# Nanobody substitutions against RelE

The target is the addiction module toxin RelE from Paenibacillus.

Target sequence: MFKVIVYEDDQGYSPFEKFYNELDEKARTDKSARGLIKKLNYCIGILSEGGTRAGEKFTKHIQGKLWELRPDDHRVFFFLWNGNHIVLLHSFRKETKKTPKAEIEKAQRELEDWVSRHGH

Starting nanobody: QVQLVESGGGLVQAGGSLRLSCAASGSDLLIIIMGWYRQAPGKQRELVAAIRRSGSTDYADSVKGRFTISRGNAKNTVYLQMNSLSVEDTAVYYCAARDISSGSRGLDEDSFGYWGQGTQVTVSS

A model of the two together, with the target as the first chain:
Amino acid sequence: MFKVIVYEDDQGYSPFEKFYNELDEKARTDKSARGLIKKLNYCIGILSEGGTRAGEKFTKHIQGKLWELRPDDHRVFFFLWNGNHIVLLHSFRKETKKTPKAEIEKAQRELEDWVSRHGH
Amino acid sequence: QVQLVESGGGLVQAGGSLRLSCAASGSDLLIIIMGWYRQAPGKQRELVAAIRRSGSTDYADSVKGRFTISRGNAKNTVYLQMNSLSVEDTAVYYCAARDISSGSRGLDEDSFGYWGQGTQVTVSS
């Protein structure tokens, strides 16, 4: 069992929290958003139970400690931290065949920022 | 760990109002739903009201139009404004919270991982 937490920068801003709040608001009136937030919550629950052992249906290794969670056409970057924690970094919608290099680089910087302030 | 602290309970005459408050503190978990349950003597604990991070709300039929759940300015703070109270509203009121790792957005009692100690509301005739 893993404790799921969210990345915050040094100003207390969390890209994932912002994404989640916007999606939750959109789900009030939009069927597609309702489907996505249900799938997202489901995938996070699976991740909490099994970590990266949840299998390729739900997770994919990216590089180093960086992983992605795969709810529908969205991707959520995360990494394992402090033995029993999962840190959610940010989300993006996959609109092309390849995960954009810029998104990977952003997630790597978020991971490094977190570790620099909280340790390994 | 999340700690939930309730306040605002007490004794009130029928037709009166009370405002309950709850704050969740002590964790970097993402709380996605907060709400209120109540338990009258000899009855099962029941949902009263819940609010999501978006502000969207759910109410028990028995309190619709009389009770209003809202979020406070402080992070992870909610209020329950209870108007037009009757003797049947007498119960212990519990604050409850659910974080994102629960894997669900449901309002079943078993879906909430964090609970306050409860605050007594007594409505006299």
């Amino acid at each position: 069992m893993f404790k799921v937490i969210v990345y915050e920068d040094d100003q207390g801003y969390s890209p994932f929290e912002k994404f989640y709040n916007e999606l939750d608001e959109k789900a009030r009136t939009d069927k597609s958003a309702r489907g996505l937030i249900k799938k997202l919550n489901y995938c996070i629950g699976i991740l909490s139970e099994g970590g990266t052992r949840a299998g390729e249906k739900f997770t994919k290794h990216i590089q180093g400690k960086l992983w992605e969670l795969r709810p529908d056409d969205h991707r959520v970057f995360f990494f394992l931290w402090n033995g029993n924690h999962i840190v959610l970094l940010h989300s993006f919608r996959k609109e092309t065949k390849k995960t954009p290099k810029a998104e990977i680089e952003k997630a790597q910087r978020e991971l490094e920022d977190w570790v620099s302030r909280h340790g390994h | 760990q999340v700690q939930l602290v309730e306040s605002g309970g007490g004794l009130v005459q029928a037709g009166g109002s009370l405002r309950l408050s709850c704050a969740a503190s002590g964790s970097d978990l993402l709380i996605i739903i907060m709400g209120w349950y109540r338990q009258a003597p000899g009855k099962q604990r029941e949902l009263v009201a819940a609010i999501r991070r978006s502000g969207s709300t759910d109410y028990a039929d028995s309190v619709k139009g009389r009770f209003t759940i809202s979020r406070g300015n402080a992070k992870n703070t909610v209020y329950l404004q209870m108007n037009s109270l009757s003797v049947e509203d007498t119960a212990v009121y519990y604050c409850a919270a659910r974080d994102i790792s629960s894997g669900s957005r449901g309002l079943d009692e078993d879906s909430f991982g964090y609970w306050g100690q409860g605050t007594q509301v007594t409505v006299s005739s």

All structures and binding effects here are computed, not measured, and may be mistaken.

## D28R and G103F

What do D28R in CDR1 and G103F in CDR3 do to the starting nanobody?

Prediction: The variant ranks lower, leaving the starting design as the incumbent. Binder position 28 trades target I5 for M1 and a backbone hydrogen bond with V4. F103 rests on target Y42, which glycine only grazed, but binder L29 loses target K3 and binder S54 loses contacts with target D24.

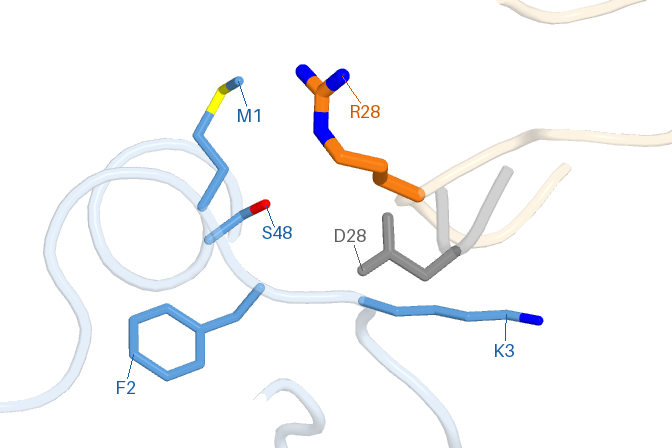
D28R near target M1, F2 and K3, the old binder overlaid on the new pose, with the old side chain gray, the new orange and target residues blue. These views use one predicted model apiece and draw its polar contacts as dashes; the text counts only contacts that most of the models share.

## D28K, L30V and I100R

How do D28K and L30V in CDR1 fare with I100R in CDR3?

Prediction: Modelled binding is greatly reduced, and no reliable pose emerges. Binder D28 originally touches target I5, while binder L30 and I100 share target F16 and Y20. Shortening the leucine and bringing charge to this aromatic patch may both be costly.

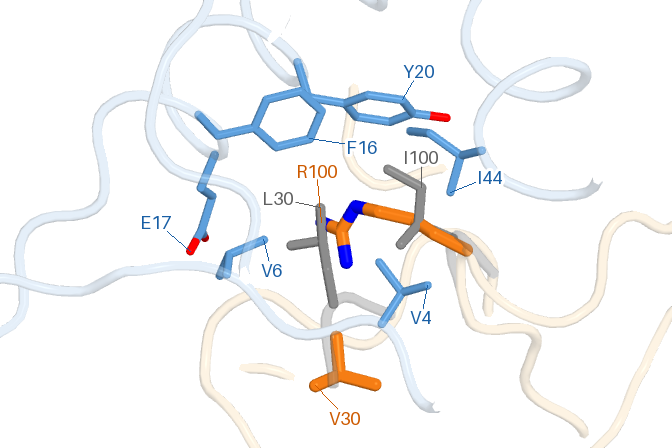
I100R and L30V, overlaid on the earlier pose, near target F16, Y20 and I44.

## I32V and G103F

What happens when I32V in CDR1 accompanies G103F?

Prediction: Predicted affinity falls. V32 retains target Y20, and F103 lies against target Y42 and G45. However, binder L30 loses target Y20 and binder R105 loses target N41, which may outweigh the added packing.

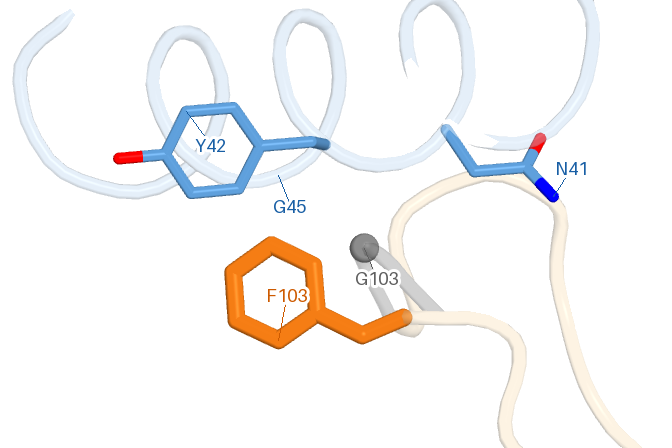
G103F beside target N41, Y42 and G45.

## D28R and G113N

What if D28R is paired with G113N in CDR3?

Prediction: The variant is far less likely to bind, by the model, and cannot be placed with confidence. Binder G113 has no lasting target contact to lose, so the contacts leave the drop unexplained.

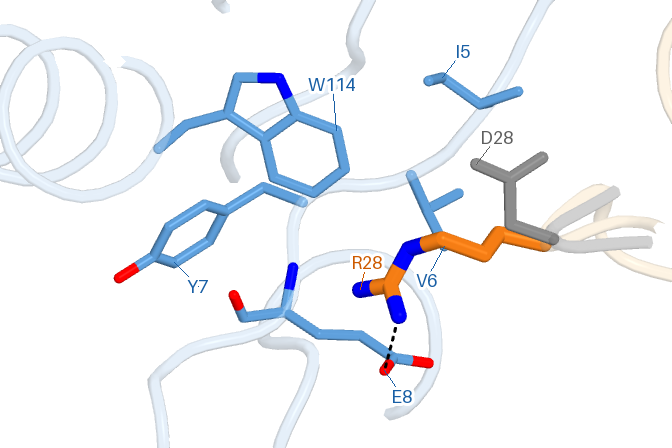
D28R near target I5, V6, E8 and W114.

## D28E and S101T

How do the conservative substitutions D28E in CDR1 and S101T in CDR3 compare?

Prediction: They rank below the incumbent. Binder position 28 leaves target I5 to hydrogen bond with H85, and binder position 101 moves from target V4 to S48. Giving up these nonpolar partners may matter, as may binder L30 losing target Y20.

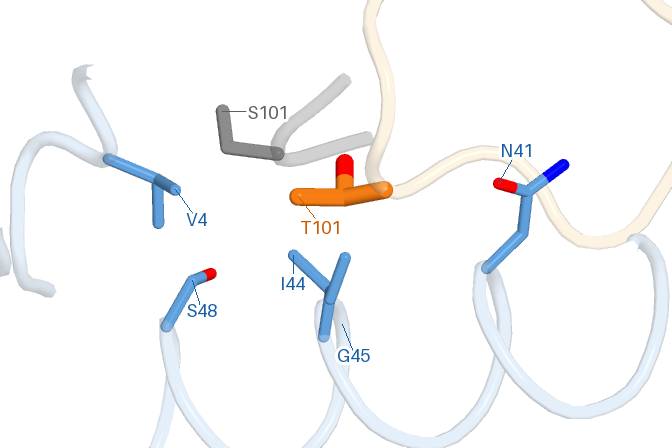
S101T among target V4, I44 and S48.

## D28R, G103F and S104G

What follows from combining D28R and G103F with S104G in CDR3?

Prediction: Computed binding is reduced. R28 makes a backbone hydrogen bond with target V6 and touches E8 and W114, while F103 covers target Y42, G45 and E49. G104 drops a faint contact with target N41. Perhaps more importantly, binder R105 loses target I37 and its salt bridge to D24.

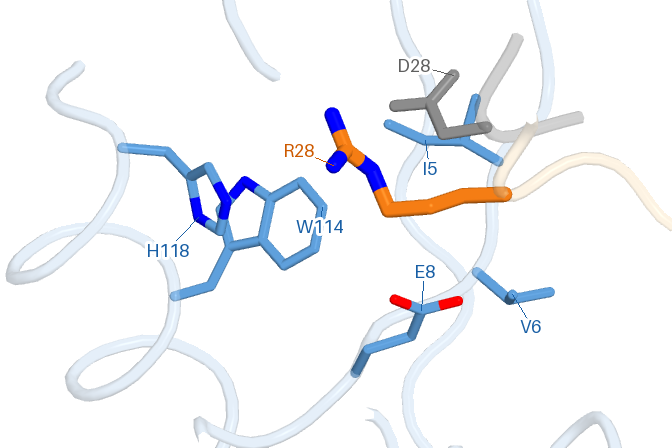
D28R with target V6, E8, W114 and H118.

## I100V, R105Y and L107G

What is the effect of I100V, R105Y and L107G, all in CDR3?

Prediction: Predicted affinity rises, and this variant becomes the incumbent. V100 keeps target Y20 and I44 but releases F16. Y105 replaces arginine's salt bridge to target D24 with a hydrogen bond, keeps I37, and exchanges Y20 and N41 for K38. Its ring plausibly suits this helical surface, though no substitution is tested alone. Binder position 107 makes no stable contact before or after.

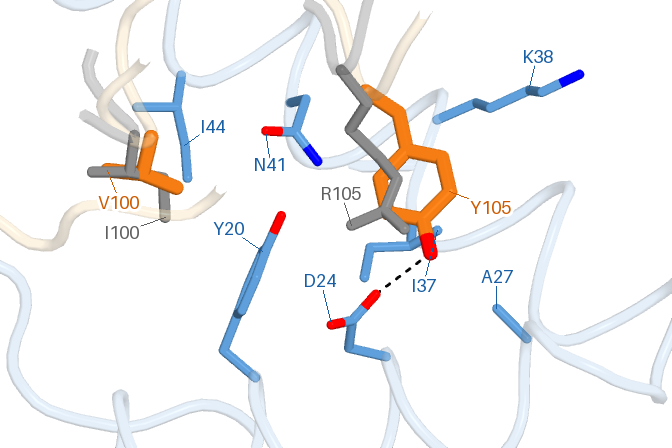
R105Y and I100V with target Y20, D24, I37, K38 and I44.

## L29M and S101Q

How does this incumbent respond to L29M in CDR1 and S101Q in CDR3?

Prediction: Modelled affinity falls sharply. M29 only brushes target I5, whereas leucine rested on K3. Q101 keeps target V4, adds S48 and hydrogen bonds to the backbone of F2 and V4. These contacts do not readily explain the decline, a reminder that extra hydrogen bonds guarantee nothing.

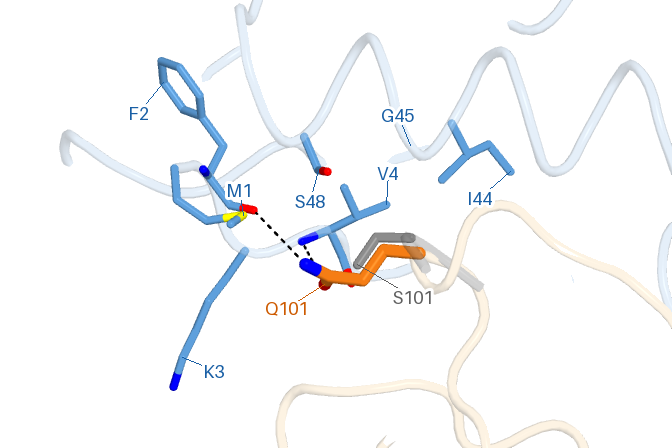
S101Q beside target F2, V4 and S48.

## S54H and S101T

What about S54H in CDR2 together with S101T?

Prediction: The pair ranks far lower. H54 still hydrogen bonds to target D24 but lacks serine's additional backbone bond, while T101 adds target I44 to V4. Binder R53 loses target Y20 and its hydrogen bond to N21, suggesting that the larger histidine may disturb its neighbour.

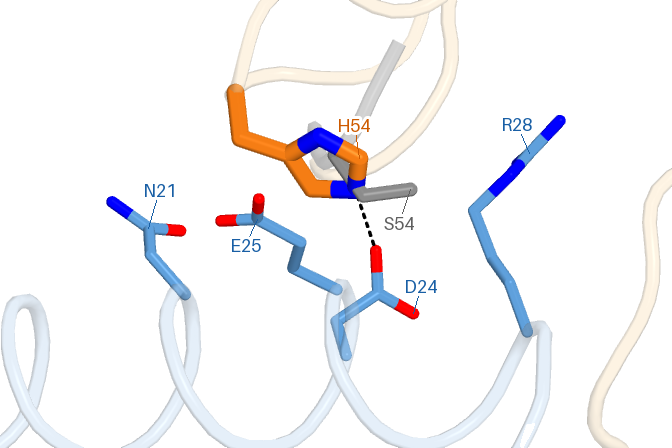
S54H facing target N21, D24, E25 and R28.

## L30Y and Y105I

Where do L30Y in CDR1 and Y105I in CDR3 leave the design?

Prediction: It is much less likely to bind, by the model. Y30 hydrogen bonds to target E17 but abandons F16 and Y20. I105, lacking a hydroxyl, loses the bond to target D24 and sits against K38 and Y42. The pose shifts, and new salt bridges elsewhere apparently fail to compensate.

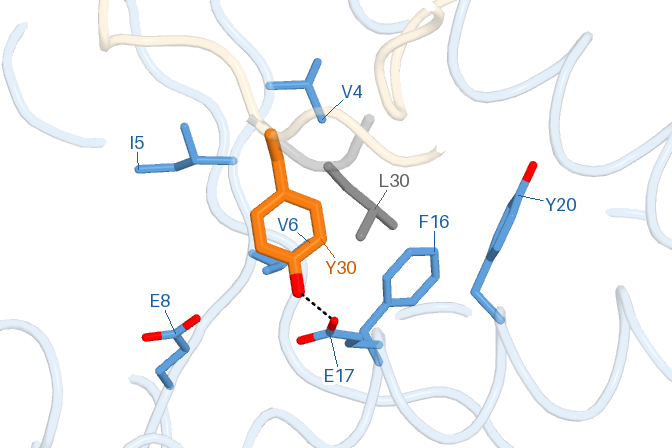
L30Y near target V6, F16, E17 and Y20.

## L29E and G103Q

What do the polar substitutions L29E in CDR1 and G103Q in CDR3 bring?

Prediction: Predicted binding is strongly reduced. E29 still touches target K3, and Q103 meets target G45 and hydrogen bonds to E49. Binder R53 and Y105 lose packing against target Y20 and D24 respectively, although that seems only a partial explanation.

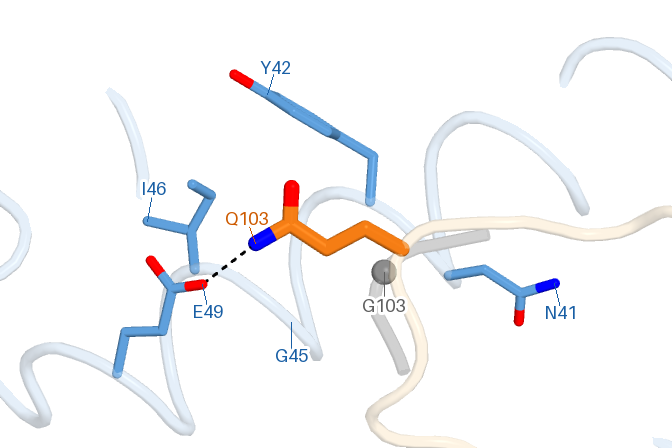
G103Q alongside target Y42, G45 and E49.

## S56T, G103A and Y105F

How does S56T in CDR2 combine with G103A and Y105F in CDR3?

Prediction: The variant ranks far below the incumbent, with no dependable pose. Phenylalanine lacks the hydroxyl available for bonding to target D24, one possible cause. Added bulk at binder positions 56 and 103, previously beside target R28 and G45 respectively, could also contribute.

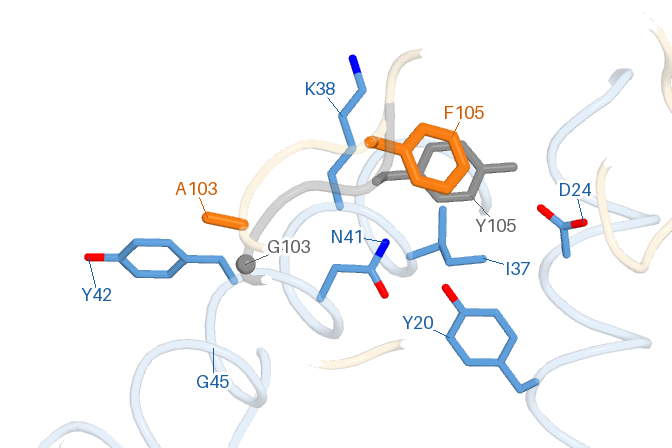
Y105F and G103A with target D24, I37, K38 and G45.

## L29G, L30Y and S54D

What results from L29G and L30Y in CDR1 plus S54D in CDR2?

Prediction: Computed affinity drops steeply. In a shifted pose, G29 scarcely reaches target K3, and Y30 trades target F16 and Y20 for hydrogen bonds to E8 and E17. D54 loses serine's bonds to target D24, possibly because like charges repel.

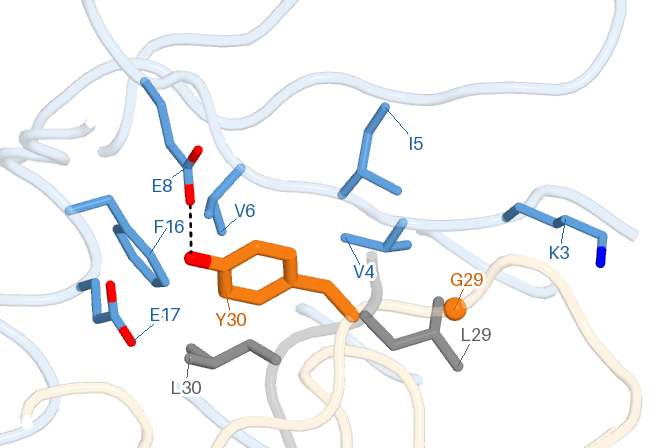
L30Y and L29G near target K3, E8, F16 and E17.

## D28R and L29V

What happens with the adjacent CDR1 substitutions D28R and L29V?

Prediction: Modelled binding is improved, making this variant the incumbent. R28 keeps target I5, adds W114, and hydrogen bonds to H118 and, backbone to backbone, to V6. V29 only skims target K3, V4 and I5, where leucine leaned on K3. Since D28R also appears in lower-ranked variants, any benefit seems to depend on context, perhaps the smaller neighbour or the revised CDR3.

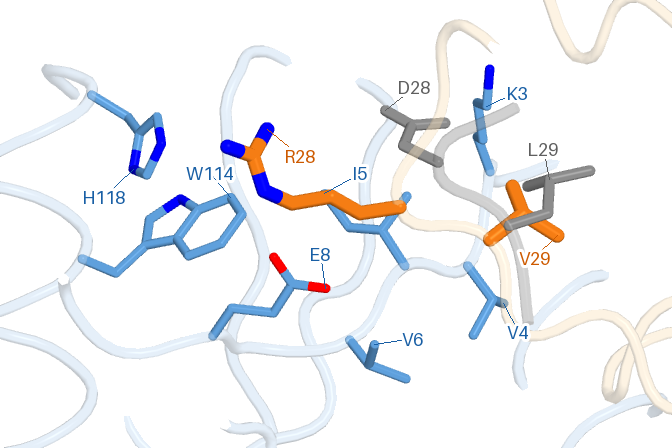
D28R and L29V with target K3, I5, V6, W114 and H118.

## S56Y and G103M

How do the larger side chains of S56Y in CDR2 and G103M in CDR3 fare?

Prediction: The variant is less likely to bind, by the model. Y56 replaces a hydrogen bond to target R28 with packing on E25 and R28. M103 spreads across target Y42, G45, I46 and E49. The lost bond, or binder R53 leaving target Y20, may offset this wider coverage.

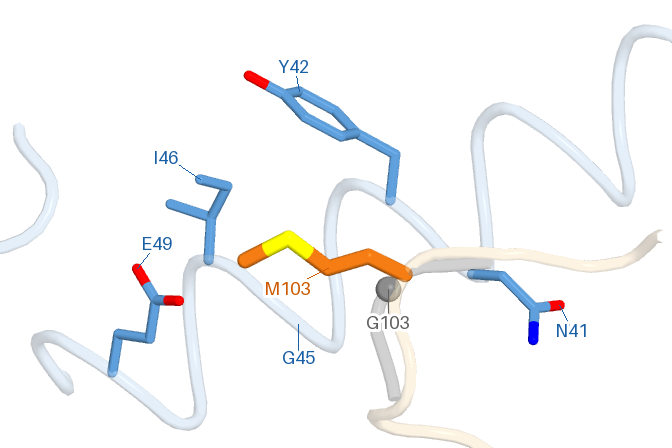
G103M against target Y42, G45, I46 and E49.

## G55S, S101T and Y105F

What does G55S in CDR2 do alongside S101T and Y105F in CDR3?

Prediction: Predicted affinity falls by a wide margin. S55, like glycine, makes no persistent contact, and T101 adds target S48 to V4. F105 loses both the bond to target D24 and the packing on I37, K38 and N41, suggesting that tyrosine's hydroxyl helps hold the ring in place.

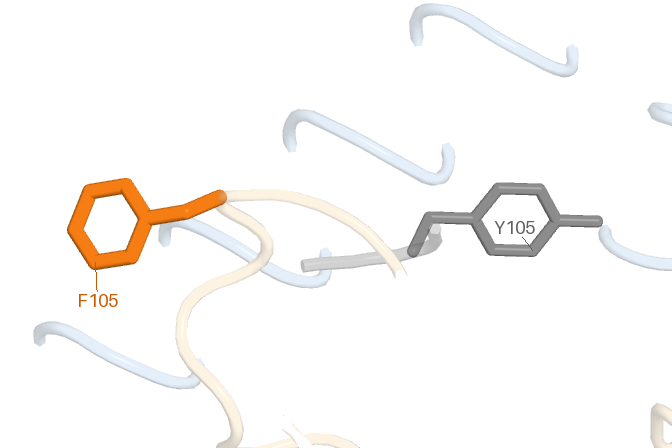
Y105F, with the old binder overlaid on the new pose and no target residue near enough to draw.

## S27R, L30I and S101D

What comes of S27R and L30I in CDR1 with S101D in CDR3?

Prediction: The variant ranks much lower, and its pose is uncertain. Binder S27 has no regular partner to lose. Isoleucine may fit target F16 and Y20 less well than leucine, and aspartate would put charge beside nonpolar target V4, but neither effect is isolated.

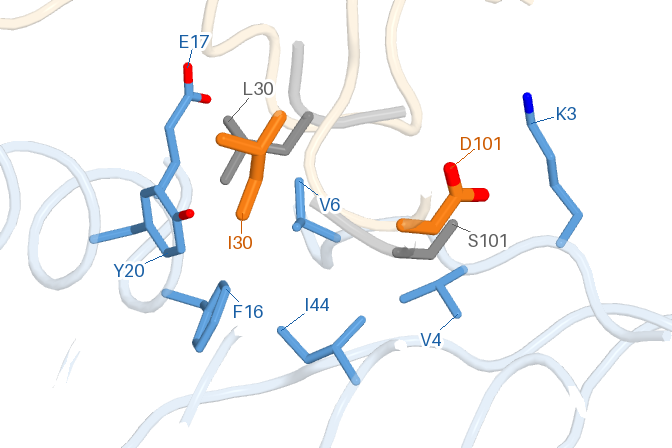
L30I and S101D near target V4, F16, E17 and Y20.

## What RelE wants from a binder

The best design carries D28R, L29V, I100V, R105Y and L107G. It ranks far above the start and has a confidently predicted interface.

Final sequence: QVQLVESGGGLVQAGGSLRLSCAASGSRVLIIIMGWYRQAPGKQRELVAAIRRSGSTDYADSVKGRFTISRGNAKNTVYLQMNSLSVEDTAVYYCAARDVSSGSYGGDEDSFGYWGQGTQVTVSS

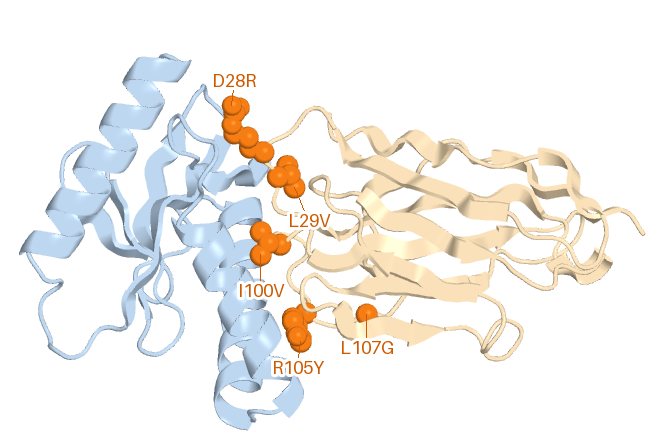
The final complex, with the target pale blue, the binder pale orange and side chains that differ from the start as orange spheres.

The predictions favor moderately sized nonpolar side chains around target Y20. Binder L30, I32 and V100 all touch it, with L30 also reaching target F16 and V100 reaching target I44. Along the target's first strand, they favor binder R28 paired with V29, and a small serine at binder position 101.

Polar contacts complete the interface. Binder Y105 offers a hydroxyl for target D24 and a ring for I37, K38 and N41. Small binder residues S54 and S56 hydrogen bond around target D24 and R28. Positive binder residues R53 and K75 form salt bridges with target E17, and K75 also pairs with target E8.

The predictions disfavor variants that replace binder L30, S54, S56 or S101, enlarge G103, put arginine at position 100, or exchange Y105 for phenylalanine or isoleucine. These substitutions always come in combinations, so each preference is an inference. Overall, the model appears to favor preserving the contacts around target Y20 and D24 over adding new ones at their expense.